# Designing a minibinder for an archaeal pterin synthase

The target is a putative 6-carboxy-5,6,7,8-tetrahydropterin synthase from *Methanocaldococcus jannaschii*.

Target sequence: MMLELNGLHAGLRFSSAHIVFGHPTCGVIHGHSYYVDVKLYGERAGDFKFVCDFKIIKKIVKEICDELDHKLILPKNHEHVYYELRDKTLYFKYENKEYSIPVEDVILLPIPSTTAEDLAIYFANEIADRLKNLGFSNINWIEVSINEGIGQGACYRKYLEVK

Starting 82-residue binder: DEMRRIAIEIFRENKDLYKDPEQDNIIVYLRKEKDGEYFYTIERFFDKNDNLRLLVVRKFDSDGKKVGKSVVLDYEEDLKNV

Here is the predicted structure of the unmutated complex.
């Protein structure tokens, strides 16, 4: 049984800035209006025989979106970005580019880059973890699409062990 | 000011967790309050010696909407003696 959330219709959006370090055109600070689509596949469970209550998955995805909204998203695990905390300012450097941004304006995610692909993986992992913590074990896979505006994005499917 | 008091209280409840550099740099904390359920994100910043330096605490309501401004707590000024 498959469940679908359409991000445009469900209001699953965030507006954020990021840098794709080393990219010829996206290697500067720039922003997107992101939309998040989610698909779940699993077996029906619980009192109402749902894969998962729509309200629960929508709430989880909205929480993640709001966490990222109006932030500069940075990749904590990038191999070539140097980070240094300087008082309440995050200093970071990539090649000849140096930045100093207040810590409250950034969100430093445990990902190797801020591409739509790595954001899709991040969302899938966070959704999986939050569903697991709520006791859901009936889900076979989670698919996340991160859309960077009209006509561009990435899709990632995370397979889970059903118990 | 209430947000700041709560943020310090969250840290006090599990100091070892929030000081541990091996934990995720962003930790989610759920809290039931008088007027509803909220979630907080605690983003942690460490110095080069893996000592905790800052917490950036953000609050969200049950609809996921951000509540108020972020609170920045300095370890030496706000957390060391908690």
């Amino acid at each position: 049984m498959m469940l679908e959330l359409n991000g445009l219709h469900a209001g699953l959006r965030f507006s954020s800035a990021h840098i794709v370090f080393g990219h010829p055109t996206c290697g500067v600070i720039h922003g997107h209006s992101y939309y998040v689509d989610v698909k779940l596949y699993g077996e029906r469970a619980g009192d109402f025989k749902f894969v998962c209550d729509f309200k629960i998955i929508k709430k989880i995805v909205k929480e993640i979106c709001d966490e990222l909204d109006h932030k500069l998203i940075l990749p904590k695990n990038h191999e070539h970005v140097y980070y240094e905390l300087r008082d309440k300012t995050l200093y970071f450097k990539y090649e000849n580019k140096e930045y100093s941004i207040p810590v409250e304006d950034v969100i430093l995610l445990p990902i190797p880059s801020t591409t739509a692909e790595d954001l899709a993986i991040y969302f899938a992992n966070e959704i999986a973890d939050r569903l697991k913590n709520l006791g859901f074990s009936n889900i076979n896979w989670i698919e996340v699409s991160i859309n960077e505006g009209i006509g561009q994005g990435a899709c990632y499917r995370k397979y889970l062990e059903v118990k | 000011d209430e947000m700041r008091r709560i943020a310090i209280e969250i840290f006090r409840e599990n100091k070892d967790l929030y000081k541990d550099p091996e934990q995720d740099n962003i930790i989610v904390y759920l809290r039931k309050e008088k007027d509803g359920e909220y979630f907080y994100t605690i983003e942690r910043f460490f110095d080069k010696n893996d000592n905790l330096r800052l917490l950036v605490v953000r609050k969200f309501d049950s609809d996921g909407k951000k509540v108020g401004k972020s609170v920045v707590l300095d370890y030496e000024e706000d957390l060391k003696n908690v």

The target's site combines hydrophobic residues (Leu85, Leu90, Val103), a strand from Val106 to Leu109, and charged helical residues such as Lys62, Glu63, Asp66 and Glu67.

All structures and binding outcomes here are computed predictions, not measurements. Each design mutates the best binder so far, the incumbent, and is compared with it. Mutations carry forward only when a design becomes the incumbent.

## Design 1

Binder Arg58 hydrogen-bonds to the target backbone at Glu104 and Val106, Phe60 touches target Asp66 and Glu67, and Lys66 has no steady contact. How does engagement change with asparagine in place of Arg58, methionine in place of Phe60 and glutamate in place of Lys66?

Result: Weaker engagement is predicted, with no reliable pose. Losing Arg58's backbone bonds may contribute.

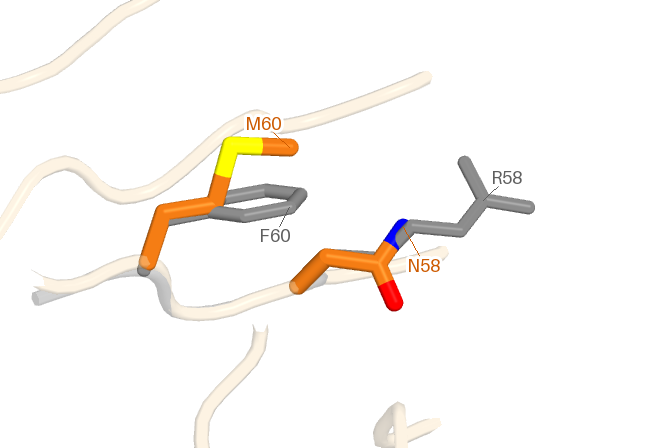
Asn58 and Met60 (orange) appear with the old side chains (gray) overlaid on the new pose; target residues, blue elsewhere, are too distant to draw. Each close-up shows one of several predicted models, with close polar atoms joined by dashes; the text goes by what most predictions agree on, which may be fewer bonds.

## Design 2

Binder Phe39 touches target Glu63, Ser62 grazes target Lys59, and Val72 meets target Lys88, Val103 and Glu104. Is binding better with methionine in place of both Phe39 and Val72, and tyrosine in place of Ser62?

Result: No, predicted binding is worse. The pose is uncertain, so contacts cannot say why.

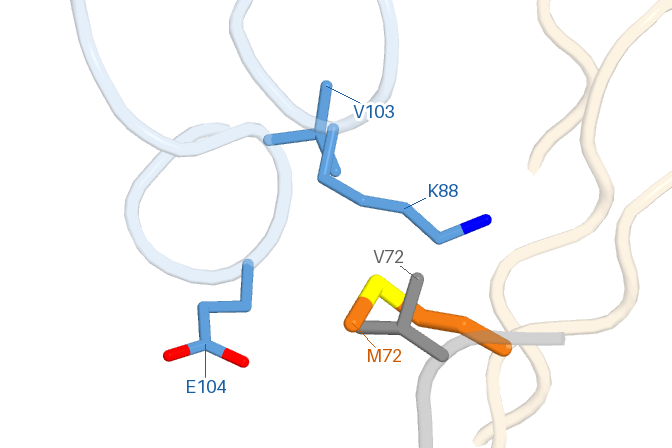
Methionine in place of Val72, with target Lys88, Val103 and Glu104.

## Design 3

Binder Asn25 bonds to target Leu108's backbone, Phe45 covers target Leu85, Leu90 and Val103, and Phe60 touches target Asp66 and Glu67. Will serine in place of Asn25, leucine in place of Phe45 and tyrosine in place of Phe60 hurt the interaction?

Result: No, the predicted interaction stays about the same, and the incumbent remains. Ser25 loses the backbone bond and Leu45 loses target Leu90, but Tyr60 hydrogen-bonds to target Lys71, perhaps compensating.

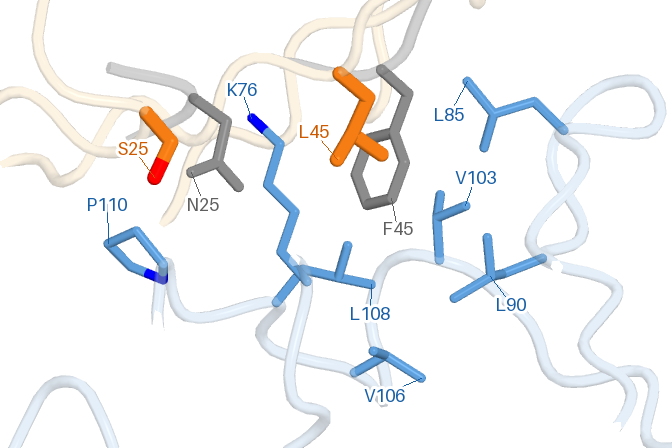
The new Leu45 and Ser25, with target Leu85, Leu90, Val103 and Leu108.

## Design 4

Binder Arg12 has no steady contact, while Ser62 grazes target Lys59 and Asp63 grazes target Lys62 and Asp66. What happens to engagement with lysine in place of both Arg12 and Ser62, and asparagine in place of Asp63?

Result: Slightly weaker engagement is predicted. The pose is unreliable, though a more positive loop might repel the target's lysines.

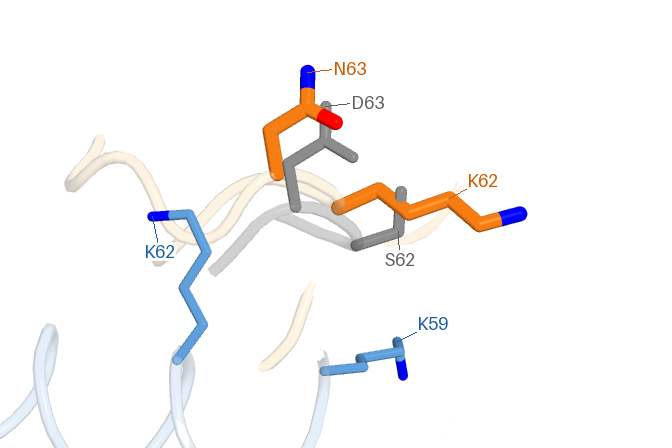
The new Asn63 and Lys62, with target Lys59 and Lys62.

## Design 5

Binder Asp74 only brushes target Lys88. Is binding better with isoleucine in place of Asp74?

Result: Not better; predicted binding is about unchanged, and the incumbent stays. The new pose is uncertain, but the aspartate probably contributes little.

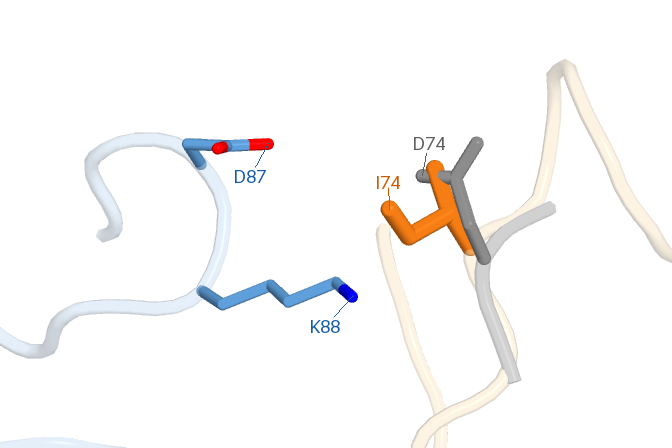
Isoleucine in place of Asp74, with target Asp87 and Lys88.

## Design 6

Binder Val28 grazes target Arg130, Tyr29 has no steady contact, and Ser70 grazes target Glu104. Will arginine in place of Val28, isoleucine in place of Tyr29 and alanine in place of Ser70 hurt the interaction?

Result: No, they are predicted to help, and this becomes the incumbent. Arg28 reaches from the first strand to form salt bridges with target Glu63 and Glu67, despite nearby target Arg130. Ile29 and Ala70 add no contacts, so charge pairing is the likeliest reason, though it is not tested alone.

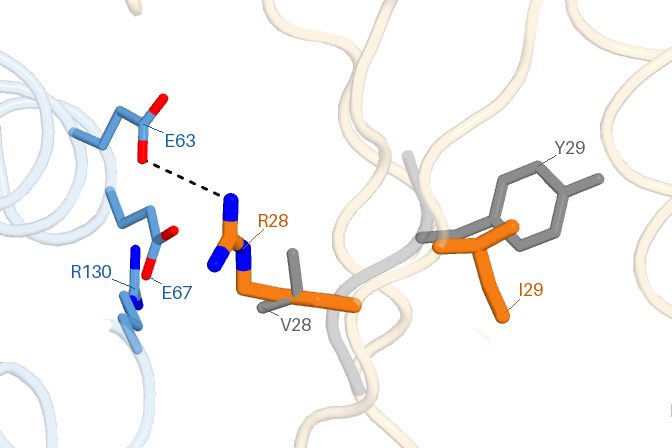
The new Arg28 and Ile29, with target Glu63, Glu67 and Arg130.

## Design 7

Binder Ile26 rests on target Ile107, Phe45 covers the hydrophobic patch, and Phe60 touches target Asp66. How does engagement respond to valine in place of both Ile26 and Phe45, and lysine in place of Phe60?

Result: Far weaker engagement is predicted, without a dependable pose. The shorter valines may leave hydrophobic surface uncovered.

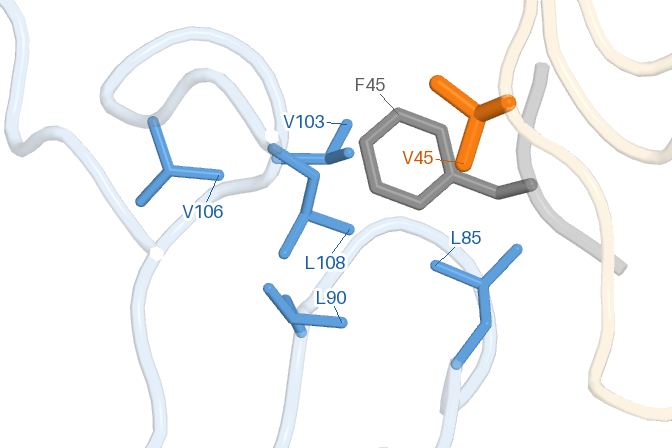
Valine in place of Phe45, with target Leu85, Leu90, Val103 and Val106.

## Design 8

Binder Asn25 and Glu43 bond to target Leu108's backbone, and Val56 touches target Val103 and Glu104. Is binding better with glutamate in place of Asn25, phenylalanine in place of Glu43 and tryptophan in place of Val56?

Result: No, predicted binding is far worse, and the placement is uncertain. Phenylalanine's side chain cannot keep the hydrogen bond, and tryptophan may crowd the interface.

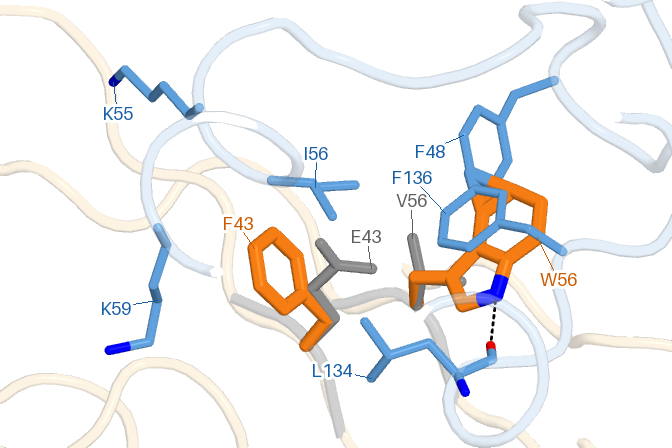
The new Phe43 and Trp56, with the old binder overlaid on the new pose, near target Phe48, Lys55, Ile56 and Phe136.

## Design 9

Binder Ile42, on the second strand, has no steady target contact. Will valine in place of Ile42 hurt the interaction?

Result: No, it is predicted to help, and Val42 carries forward. It also lacks steady contact, so the interface does not explain the gain.

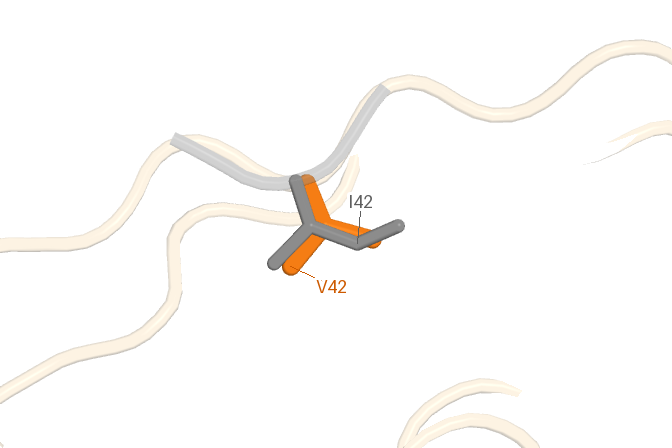
Valine in place of Ile42, with no target residue close enough to draw.

## Design 10

Binder Lys19 has no steady contact, Phe39 touches target Glu67, and Glu43 meets target Ile107 and bonds to target Leu108's backbone. What happens to engagement with leucine in place of both Lys19 and Phe39, and glutamine in place of Glu43?

Result: Stronger engagement is predicted, making this the incumbent. Leu19 has no steady partner, Leu39 touches target Glu63, and Gln43 bonds to the target backbone at both Val106 and Leu108. An amide donates as well as accepts hydrogen bonds, which plausibly suits this strand.

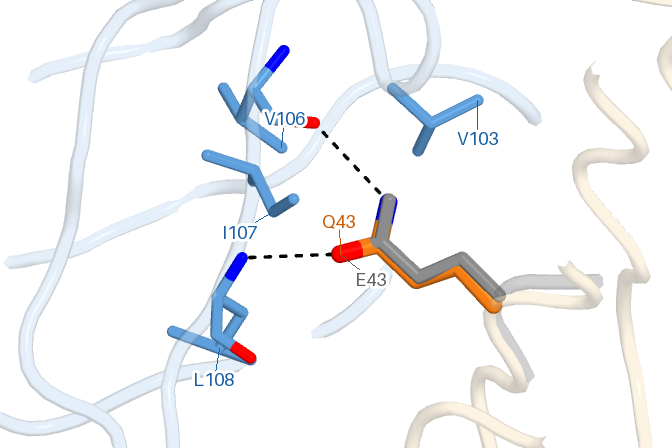
Glutamine in place of Glu43, with target Val106, Ile107 and Leu108.

## Design 11

Binder Arg28 now pairs with target Glu67 and Glu126, Leu39 touches target Glu63, and Phe45 covers the hydrophobic patch. Is binding better with tyrosine in place of Arg28, lysine in place of Leu39 and methionine in place of Phe45?

Result: No, predicted binding is worse. Tyr28 hydrogen-bonds to target Glu67 and Tyr122, Lys39 forms salt bridges with target Glu63 and Glu67, and Met45 loses target Val106. Losing arginine's salt bridges and some packing may outweigh what lysine adds.

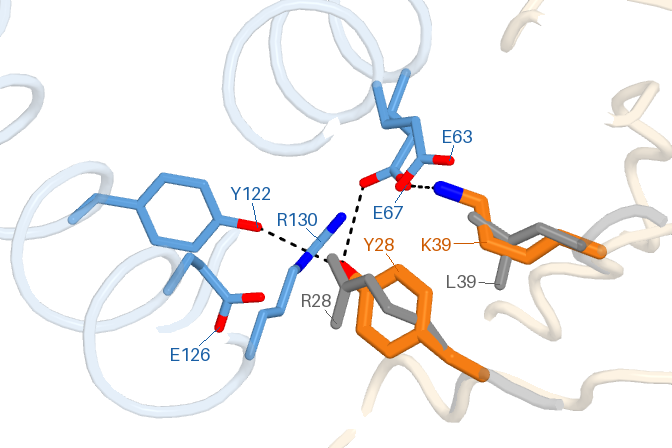
The new Tyr28 and Lys39, with target Glu63, Glu67, Tyr122 and Glu126.

## Design 12

Binder Gln43 bonds to target Val106 and Leu108, Lys66 lies near target Lys71, and Ala70 grazes target Glu104. Will glutamate in place of Gln43, glutamine in place of Lys66 and serine in place of Ala70 hurt the interaction?

Result: Yes, the predicted loss is large. Gln66 and Ser70 make only glancing contact, while Glu43 loses the bond to target Val106, probably because a carboxylate cannot donate to a backbone carbonyl.

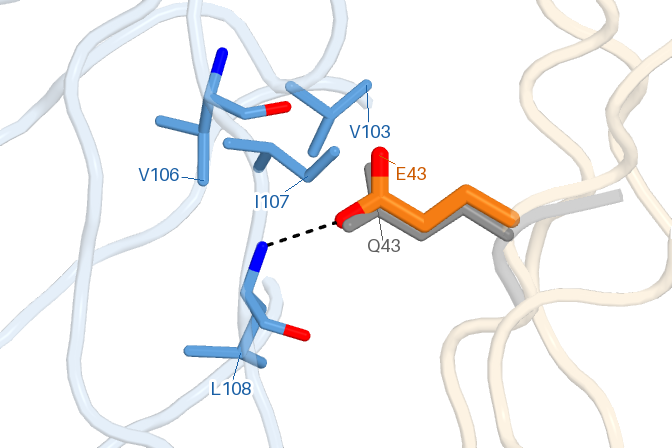
Glutamate in place of Gln43, with target Val106, Ile107 and Leu108.

## Design 13

Binder Arg58 bonds to the target backbone at Glu104 and Val106, Gly64 grazes target Lys62, Glu63 and Asp66, and Lys66 neighbors target Lys71. How does engagement change with leucine in place of Arg58 and tyrosine in place of both Gly64 and Lys66?

Result: Far weaker engagement is predicted, with no trustworthy pose. Removing Arg58 is again a suspect, though tyrosine could also strain the glycine's loop.

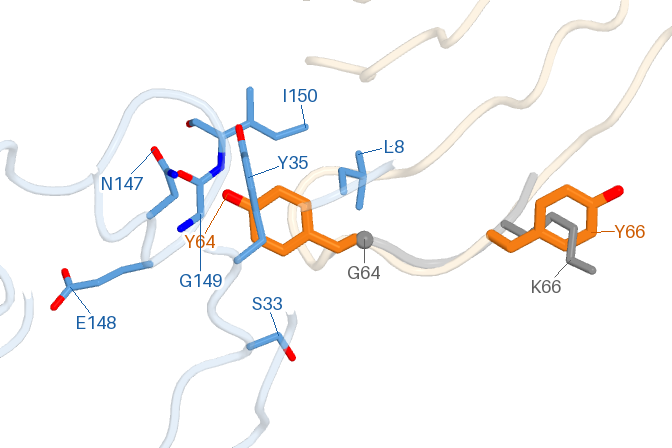
The new Tyr64 and Tyr66, with the old binder overlaid on the new pose, near target Tyr35, Asn147 and Glu148.

## Design 14

Binder Leu39 touches target Glu63, Phe60 meets target Asp66 and Glu67, and Lys65 grazes target Lys62 and Asp66. Is binding better with lysine in place of Leu39, tyrosine in place of Phe60 and aspartate in place of Lys65?

Result: Yes, predicted binding is slightly better, and this becomes the incumbent. Tyr60 keeps the ring's contacts, Lys39 pairs with target Glu67, and Asp65 with target Lys62. Nearby like charges, target Arg130 and Asp66 respectively, may limit the benefit of these salt bridges.

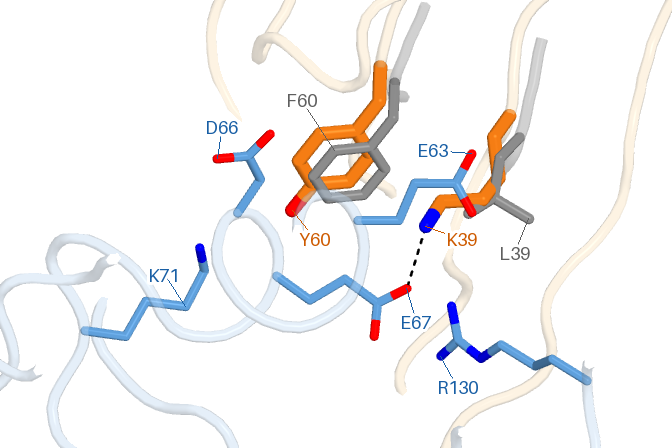
The new Lys39 and Tyr60, with target Glu63, Asp66, Glu67 and Arg130.

## Design 15

Binder Leu54 nestles against target Leu85, Lys88 and Val103. Will tryptophan in place of Leu54 hurt the interaction?

Result: Yes, it is predicted to hurt. Trp54 additionally reaches target Arg86, Asp87 and Thr89, but binder Gln43 loses its bond to target Leu108, and binder Phe45 loses target Leu90. The larger ring probably shifts the binder.

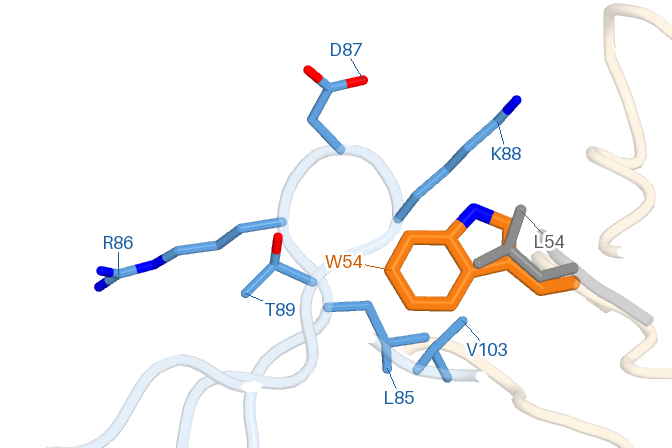
Tryptophan in place of Leu54, with target Leu85 through Thr89 and Val103.

## What the target wants

Design 14 is the best overall, predicted to bind far better than the start and with a confident interface. It carries Leu19, Arg28, Ile29, Lys39, Val42, Gln43, Tyr60, Asp65 and Ala70.

Final sequence: DEMRRIAIEIFRENKDLYLDPEQDNIIRILRKEKDGEYKYTVQRFFDKNDNLRLLVVRKYDSDGDKVGKAVVLDYEEDLKNV

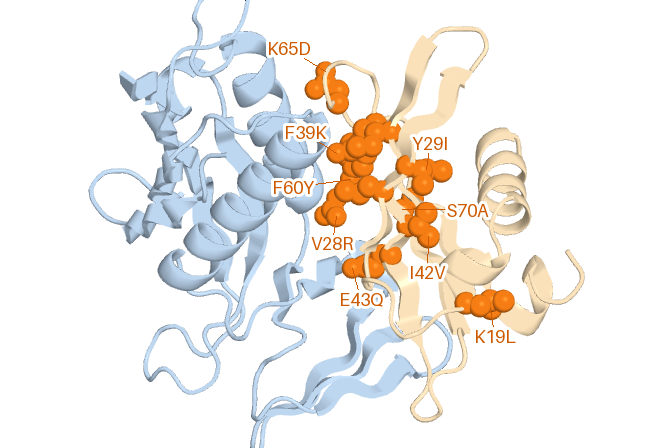
The final complex shows the target in pale blue, the binder in pale orange and the changed side chains as orange spheres.

The predictions favor polar side chains that hydrogen-bond to the target's backbone, as binder Asn25, Gln43 and Arg58 do. They favor hydrophobic cover from binder Ile26, Phe45, Leu54, Val56 and Val72. Against the target's helices, they favor positive charge at binder positions 28 and 39, an aromatic ring at 60 and, tentatively, negative charge at 65. Valine at 42 is preferred to isoleucine for reasons unknown.

They disfavor tryptophan at binder position 54 and, on evidence from combined mutations only, replacing Arg28 or Arg58, shrinking Phe45 to valine, or giving up the amide at 43.